# Side-chain substitutions in a nanobody directed at an HxlR-type helix-turn-helix protein

A binder at this site had to accommodate two kinds of chemistry: exposed nonpolar side chains on the target's helices, and nearby charged groups that are costly to remove from water without a polar partner. The target was an HTH hxlR-type domain-containing protein from Bacillaceae, and the binder was a 115-residue nanobody. All structures and effects were computed, not measured by experiment.

Target sequence: MDQKKICPRFEKALKILNHRWNTLLIFQLLDGPQRYSVIKNQLNISSRVLTERLKELETEEIVLRTVIPSTPVVIEYELTEKGYALAPVLKAIEQWSSEWVAITEK

Starting nanobody: EVQLVESGGGLVQAGESLRLSCAASGSLSKYNLMGWYRQPPGKQREGVAAITYSGIASYAESVKGRFAISKANAKNTVYLQMNSLRPEDTAVYYCKVLRRLDQYWGQGTQVTVSS

The predicted pose of the binder on its target:
Amino acid sequence: MDQKKICPRFEKALKILNHRWNTLLIFQLLDGPQRYSVIKNQLNISSRVLTERLKELETEEIVLRTVIPSTPVVIEYELTEKGYALAPVLKAIEQWSSEWVAITEK
Amino acid sequence: EVQLVESGGGLVQAGESLRLSCAASGSLSKYNLMGWYRQPPGKQREGVAAITYSGIASYAESVKGRFAISKANAKNTVYLQMNSLRPEDTAVYYCKVLRRLDQYWGQGTQVTVSS
Repeated sequence: MDQKKICPRFEKALKILNHRWNTLLIFQLLDGPQRYSVIKNQLNISSRVLTERLKELETEEIVLRTVIPSTPVVIEYELTEKGYALAPVLKAIEQWSSEWVAITEK
Repeated sequence: EVQLVESGGGLVQAGESLRLSCAASGSLSKYNLMGWYRQPPGKQREGVAAITYSGIASYAESVKGRFAISKANAKNTVYLQMNSLRPEDTAVYYCKVLRRLDQYWGQGTQVTVSS
């Protein structure tokens, strides 16, 4: 890295990951396919924000929206291979936080 | 502990087929992503194919139409069917599985394709 400026690809990745809900959604979906209502309740996130964030992650091909033909129709969200490729990044954050981030106790 | 046992590698001639197997410890339902990577001689390890828990397959551009990934949950095994093999497919092939944040790798199986 001999450039003084930040690589555009890295900057774009940071823009995606710096949004609190984007990262938490990816973390939640590491458990596998989930319905909208499950994600909403688990994260305690408003419907407006969840819909907006899922749409962004679909556009980035990190999340896939799947329609399951049943009665009634079931819609699930899951990580793509690109989305699962972020697991090592989240693992590193988890490891770093366990060593360096203090949790205040009473 | 997750254990992966790869098999099915070998020496074949160009145009022939091989089927790689990766037997996983425990149920495949524990893994969110399962896949195959390869490391050609003198090159970096690269992704070949992956299959999600729900069965969505993805492939490197260089193998699309020739390779097929599948899984057999009853046998706790992930397969890579490799057809129309080329000398450039020569590599050590590795199975990888992902359970949430944890990645697990097999020890690898050699595939050599002679012209």

Numbering is sequential along each chain rather than by an antibody scheme. Residues belong to the binder unless labelled as the target's. In the starting model, CDR1 lay against target Y84, CDR2 met target P33, L64, E78 and E81, and CDR3 covered a nonpolar patch flanked by target D31 and K91. Each trial was built on and compared with the reference, the best design up to that point.

## Trial 1: N32Y + L33S + S58H

The predicted grip of the N32Y + L33S + S58H variant loosened sharply. In the reference, N32 and L33 in CDR1 packed against target Y84, N32 hydrogen-bonded to the target L30 backbone, and S58 in CDR2 hydrogen-bonded to target E81. The variant could not be placed reliably, so its contacts were unknown.

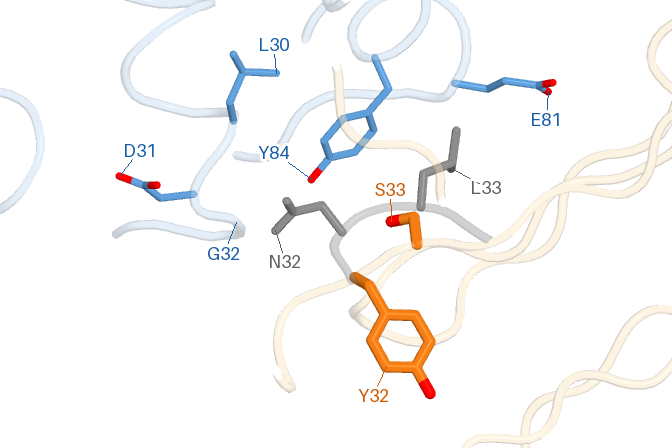
N32Y + L33S overlaid on the reference pose near target L30, E81 and Y84, with old side chains gray, new ones orange and target residues blue. Here and below, any dashes link polar atoms that lie close in one sampled model; a bond that most other predictions lack is treated as absent in the text.

## Trial 2: N32L + S54H + S58Y + R100L

The binding prediction for N32L + S54H + S58Y + R100L was a large loss. The original residues had made polar contacts with the target's L30 backbone, E78, E81 and D31, respectively. Disturbing all four may have been too costly, but no dependable model emerged to confirm this.

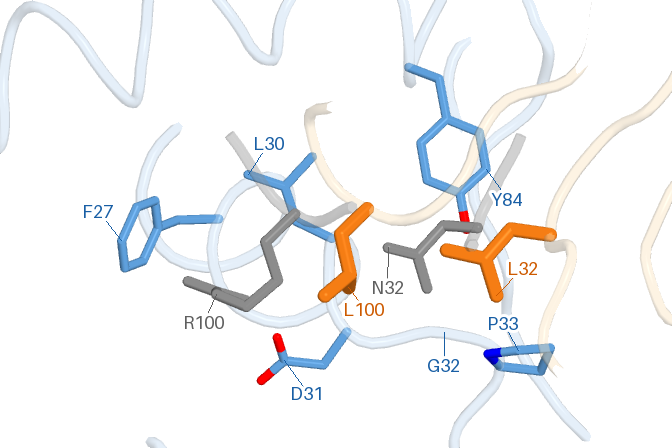
N32L + R100L near target F27, L30, D31 and Y84.

## Trial 3: S58W + L98I + D102Q

The S58W + L98I + D102Q variant was predicted to perform far worse than the reference. In CDR3, L98 had rested on target Y84 and A87, and D102 had formed a salt bridge with target K91, which neutral glutamine cannot reproduce. The binding geometry became uncertain, and no single cause could be assigned.

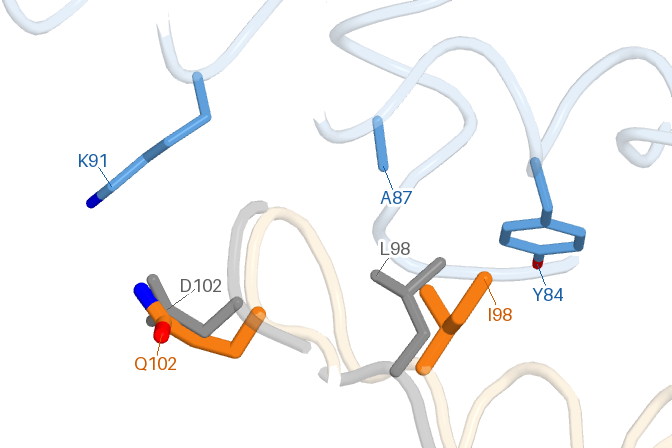
L98I + D102Q near target Y84, A87 and K91.

## Trial 4: T52I + S58Y + Q103E

T52I + S58Y + Q103E greatly strengthened predicted binding. In CDR2, T52 had only grazed the target, whereas I52 packed against target E78 and Y84. Y58 exchanged serine's hydrogen bond for packing across target T80 and E81, while position 103 remained marginal.

The backbones of Y53 and S54 gained hydrogen bonds to target E78, although N32 lost its bond to target L30. The larger side chains probably seated CDR2 more closely, but their contributions were not separated. This variant became the reference.

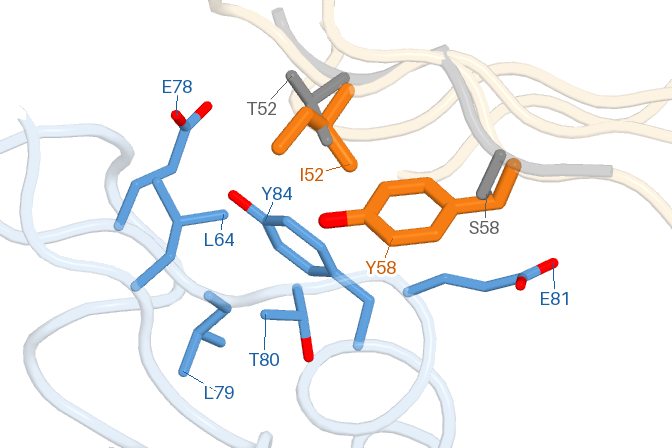
T52I + S58Y near target E78, T80, E81 and Y84.

## Trial 5: N32K + I52T + R100G + E103Q

Once N32K + I52T + R100G + E103Q was introduced, the modelled interaction weakened. Threonine gave up the packing of I52, the CDR2 backbone bonds to target E78 disappeared, and glycine removed the salt bridge to target D31. New packing by K32 on target D31 and Q103 on target P88 apparently did not compensate.

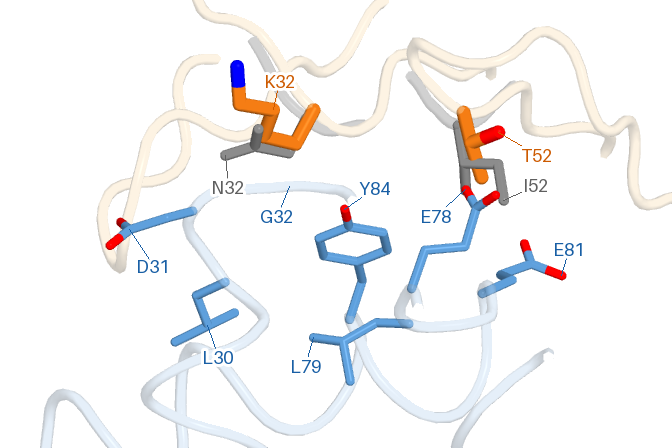
I52T + N32K near target D31, E78 and Y84.

## Trial 6: I52Y + Y53Q + S54D + Y58L

The I52Y + Y53Q + S54D + Y58L variant had a much looser predicted grip. No trustworthy pose was obtained after this remodelling of CDR2. S54 had hydrogen-bonded to target E78, so aspartate may have introduced repulsion, but three packing residues changed alongside it.

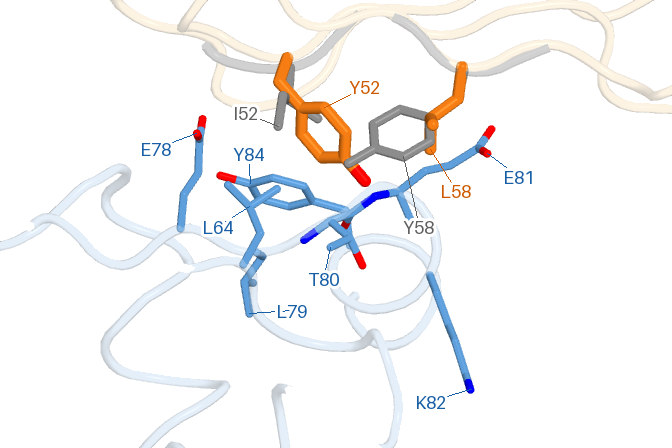
I52Y + Y58L overlaid on the reference pose near target E78, T80, E81 and Y84.

## Trial 7: L33F

For L33F, the prediction was essentially no change in binding. Phenylalanine packed against target E81 and Y84, as leucine had. Neighbouring N32 gained hydrogen bonds to the target L30 and D31 backbones and contact with target G32, without a net benefit. The reference was retained.

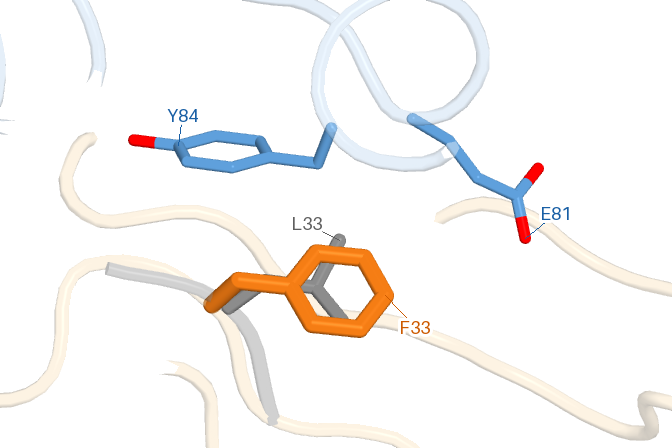
L33F beside target E81 and Y84.

## Trial 8: I52L + S54T + I56V + Y58N

The I52L + S54T + I56V + Y58N variant fell far below the reference in predicted binding. L52 packed on target T80 instead of E78, and T54 kept a side-chain hydrogen bond to target E78 but lost the backbone one. The smaller V56 and N58 scarcely reached target L64 and E81, respectively. Even conservative changes, taken together, seemed to spoil the fit of CDR2.

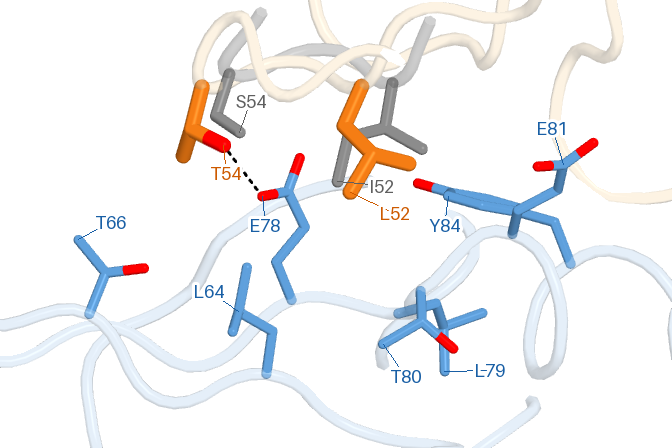
I52L + S54T near target E78, T80 and Y84.

## Trial 9: L33F + M34A + A50S + R99D

L33F + M34A + A50S + R99D strengthened computed binding. In CDR2, S50 kept alanine's packing on target E81 and added a hydrogen bond to it. F33 and N32 behaved as in trial 7, and positions 34 and 99 made no persistent target contact before or after.

Because L33F alone had been neutral, the new hydroxyl was a plausible contributor, although indirect effects of M34A or R99D were not excluded. All four substitutions were carried forward.

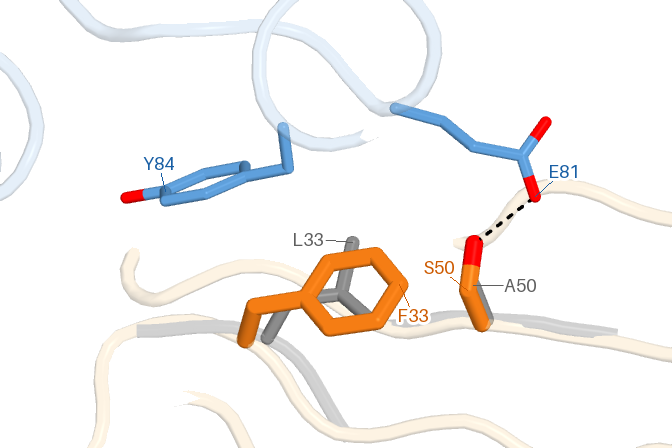
L33F + A50S beside target E81 and Y84.

## Trial 10: F33Y + Y58I + L98I + R100I

With F33Y + Y58I + L98I + R100I, the predicted interaction weakened severely. In the reference, R100 packed on target F27, hydrogen-bonded to its backbone and paired with target D31. Isoleucine can supply neither polar contact, but with three other packing residues altered and no reliable pose, the cause remained unresolved.

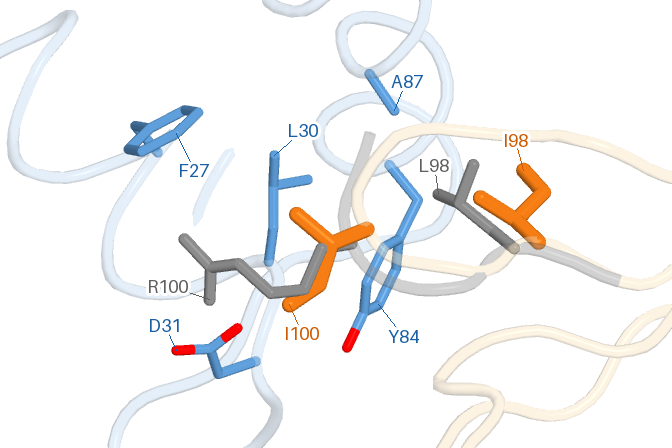
R100I + L98I near target F27, D31, Y84 and A87.

## Trial 11: R100Y

R100Y loosened the predicted grip considerably. Tyrosine lay against target F27, L30 and D31 but lost both the salt bridge and the backbone hydrogen bond. This isolated change suggested that aromatic packing was a poor replacement for arginine's charge and hydrogen-bond donors.

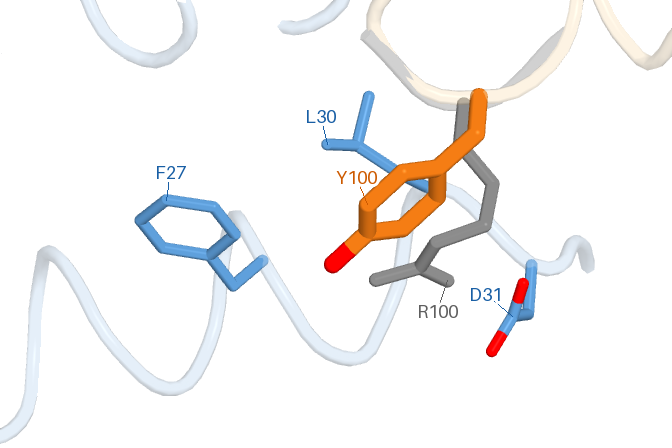
R100Y beside target F27, L30 and D31.

## Trial 12: Y53I + I56V + Y58D

The computed result for Y53I + I56V + Y58D was a large loss of binding. I53 preserved the packing on target P33 and the backbone bond to target E78, but V56 again fell short of target L64. D58 lost contact with target T80 and brought a negative charge close to target E81, probably causing repulsion.

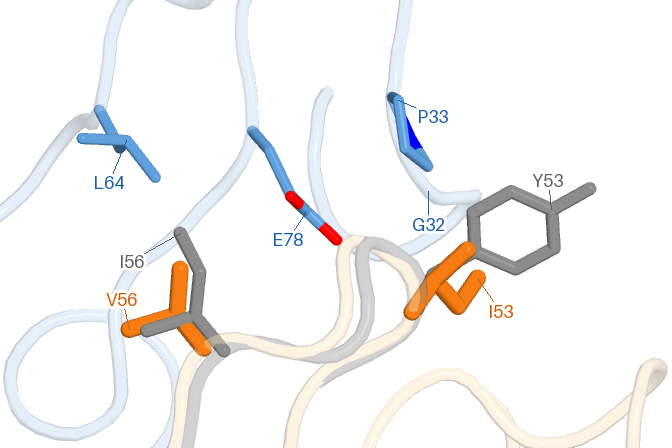
Y53I + I56V near target P33, L64 and E78.

## Trial 13: Y58L

Y58L was predicted to perform far worse than the reference. Leucine still touched target E81 but not target T80, which I52 now contacted, and Y53 lost its backbone bond to target E78. Hydrophobicity alone thus appeared insufficient, and the reach of the tyrosine ring may have helped position the loop.

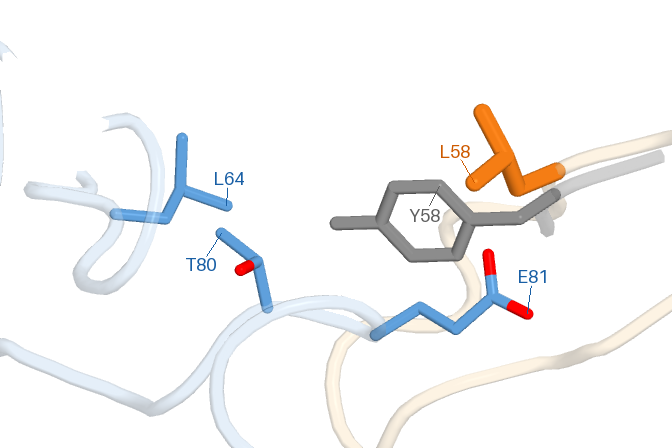
Y58L near target L64, T80 and E81.

## Trial 14: N32G + F33L + R100G

N32G + F33L + R100G greatly weakened modelled binding. G32 made a backbone hydrogen bond to target Y84 but lacked asparagine's bonds to the target L30 and D31 backbones, and G100 lost the salt bridge. L33 kept the contacts of F33, so the two glycines were the likelier causes.

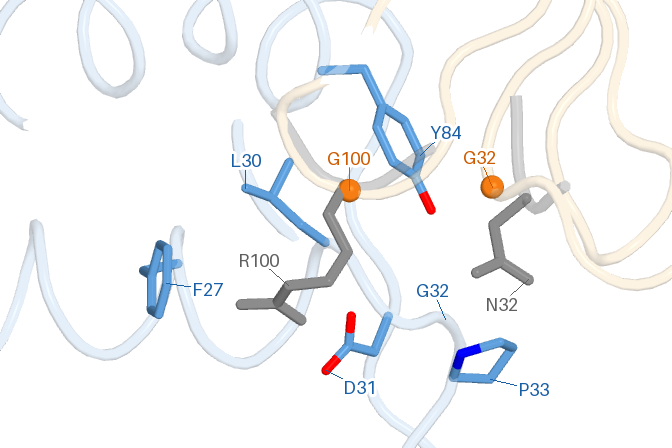
N32G + R100G near target F27, L30, D31 and Y84.

## Trial 15: Y53R

Once Y53R was introduced, the predicted interaction strengthened. Like tyrosine, arginine packed on target P33 and bonded through its backbone to target E78, so the contacts did not explain the gain. Longer-range attraction to this acidic surface was possible, although no salt bridge appeared. Y53R entered the reference.

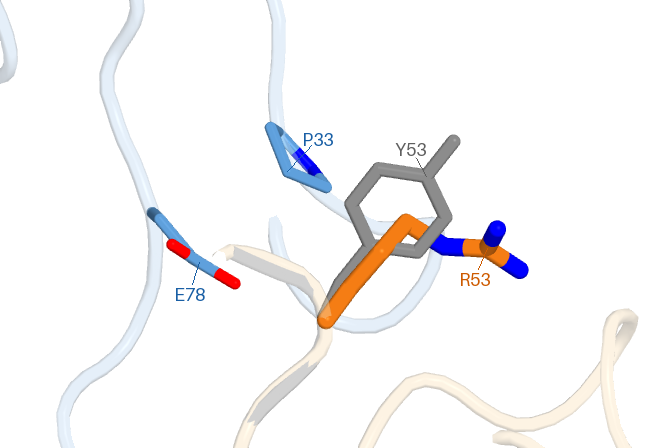
Y53R beside target P33 and E78.

## Trial 16: R53L

The predicted grip of the R53L variant loosened. Leucine preserved the same contacts with target P33 and E78, again leaving the difference unexplained by direct interactions. The result was consistent with a benefit from positive charge at this position.

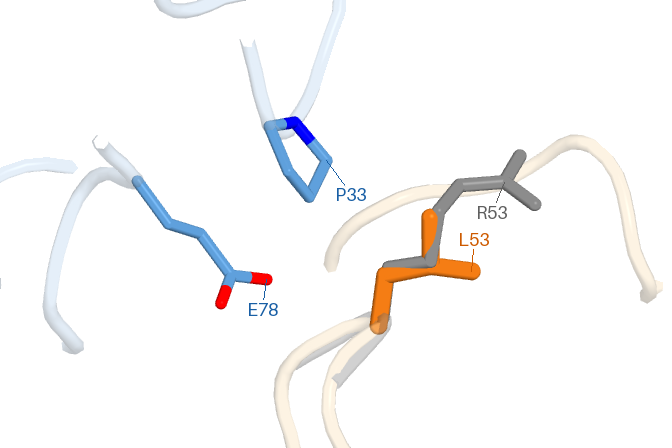
R53L beside target P33 and E78.

## Trial 17: F33E

The binding prediction for F33E was a large loss, and the variant could not be positioned with confidence. Phenylalanine had packed against target E81 and Y84. Glutamate presumably offered less nonpolar surface while placing one carboxylate near another.

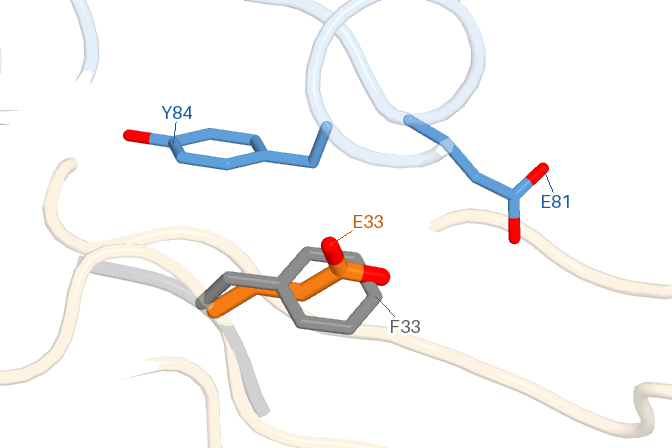
F33E overlaid on the reference pose beside target E81 and Y84.

## Final design and preferences of the site

The best design was that of trial 15, carrying L33F + M34A + A50S + T52I + Y53R + S58Y + R99D + Q103E. Its interface was modelled with confidence, and its predicted binding was far better than that of the starting nanobody.

Final nanobody: EVQLVESGGGLVQAGESLRLSCAASGSLSKYNFAGWYRQPPGKQREGVASIIRSGIAYYAESVKGRFAISKANAKNTVYLQMNSLRPEDTAVYYCKVLDRLDEYWGQGTQVTVSS

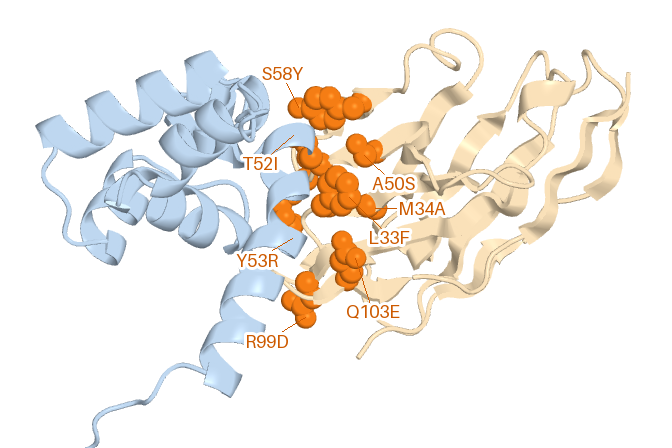
The final complex, with the target pale blue, the binder pale orange and side chains that differ from the start as orange spheres.

Single substitutions gave the clearest evidence. The predictions favored tyrosine at 58 across target T80 and E81, arginine at 100 against target D31, and arginine at 53 over target P33. Position 33 accepted leucine or phenylalanine against target Y84.

Combined substitutions supported, less directly, isoleucines at 52 and 56 for packing, serines at 50 and 54 for hydrogen bonds to target E81 and E78, and asparagine at 32 for bonds to the target backbone. L98 and L101 covered the nonpolar helical patch around target A87, with D102 paired to target K91, although none was tested alone and L101 was never varied.

Overall, the predictions favored close nonpolar packing bordered by matched polar partners. They argued against acidic side chains beside target E81, smaller residues at the CDR2 packing positions, and exchanging the R100 salt bridge for uncharged bulk.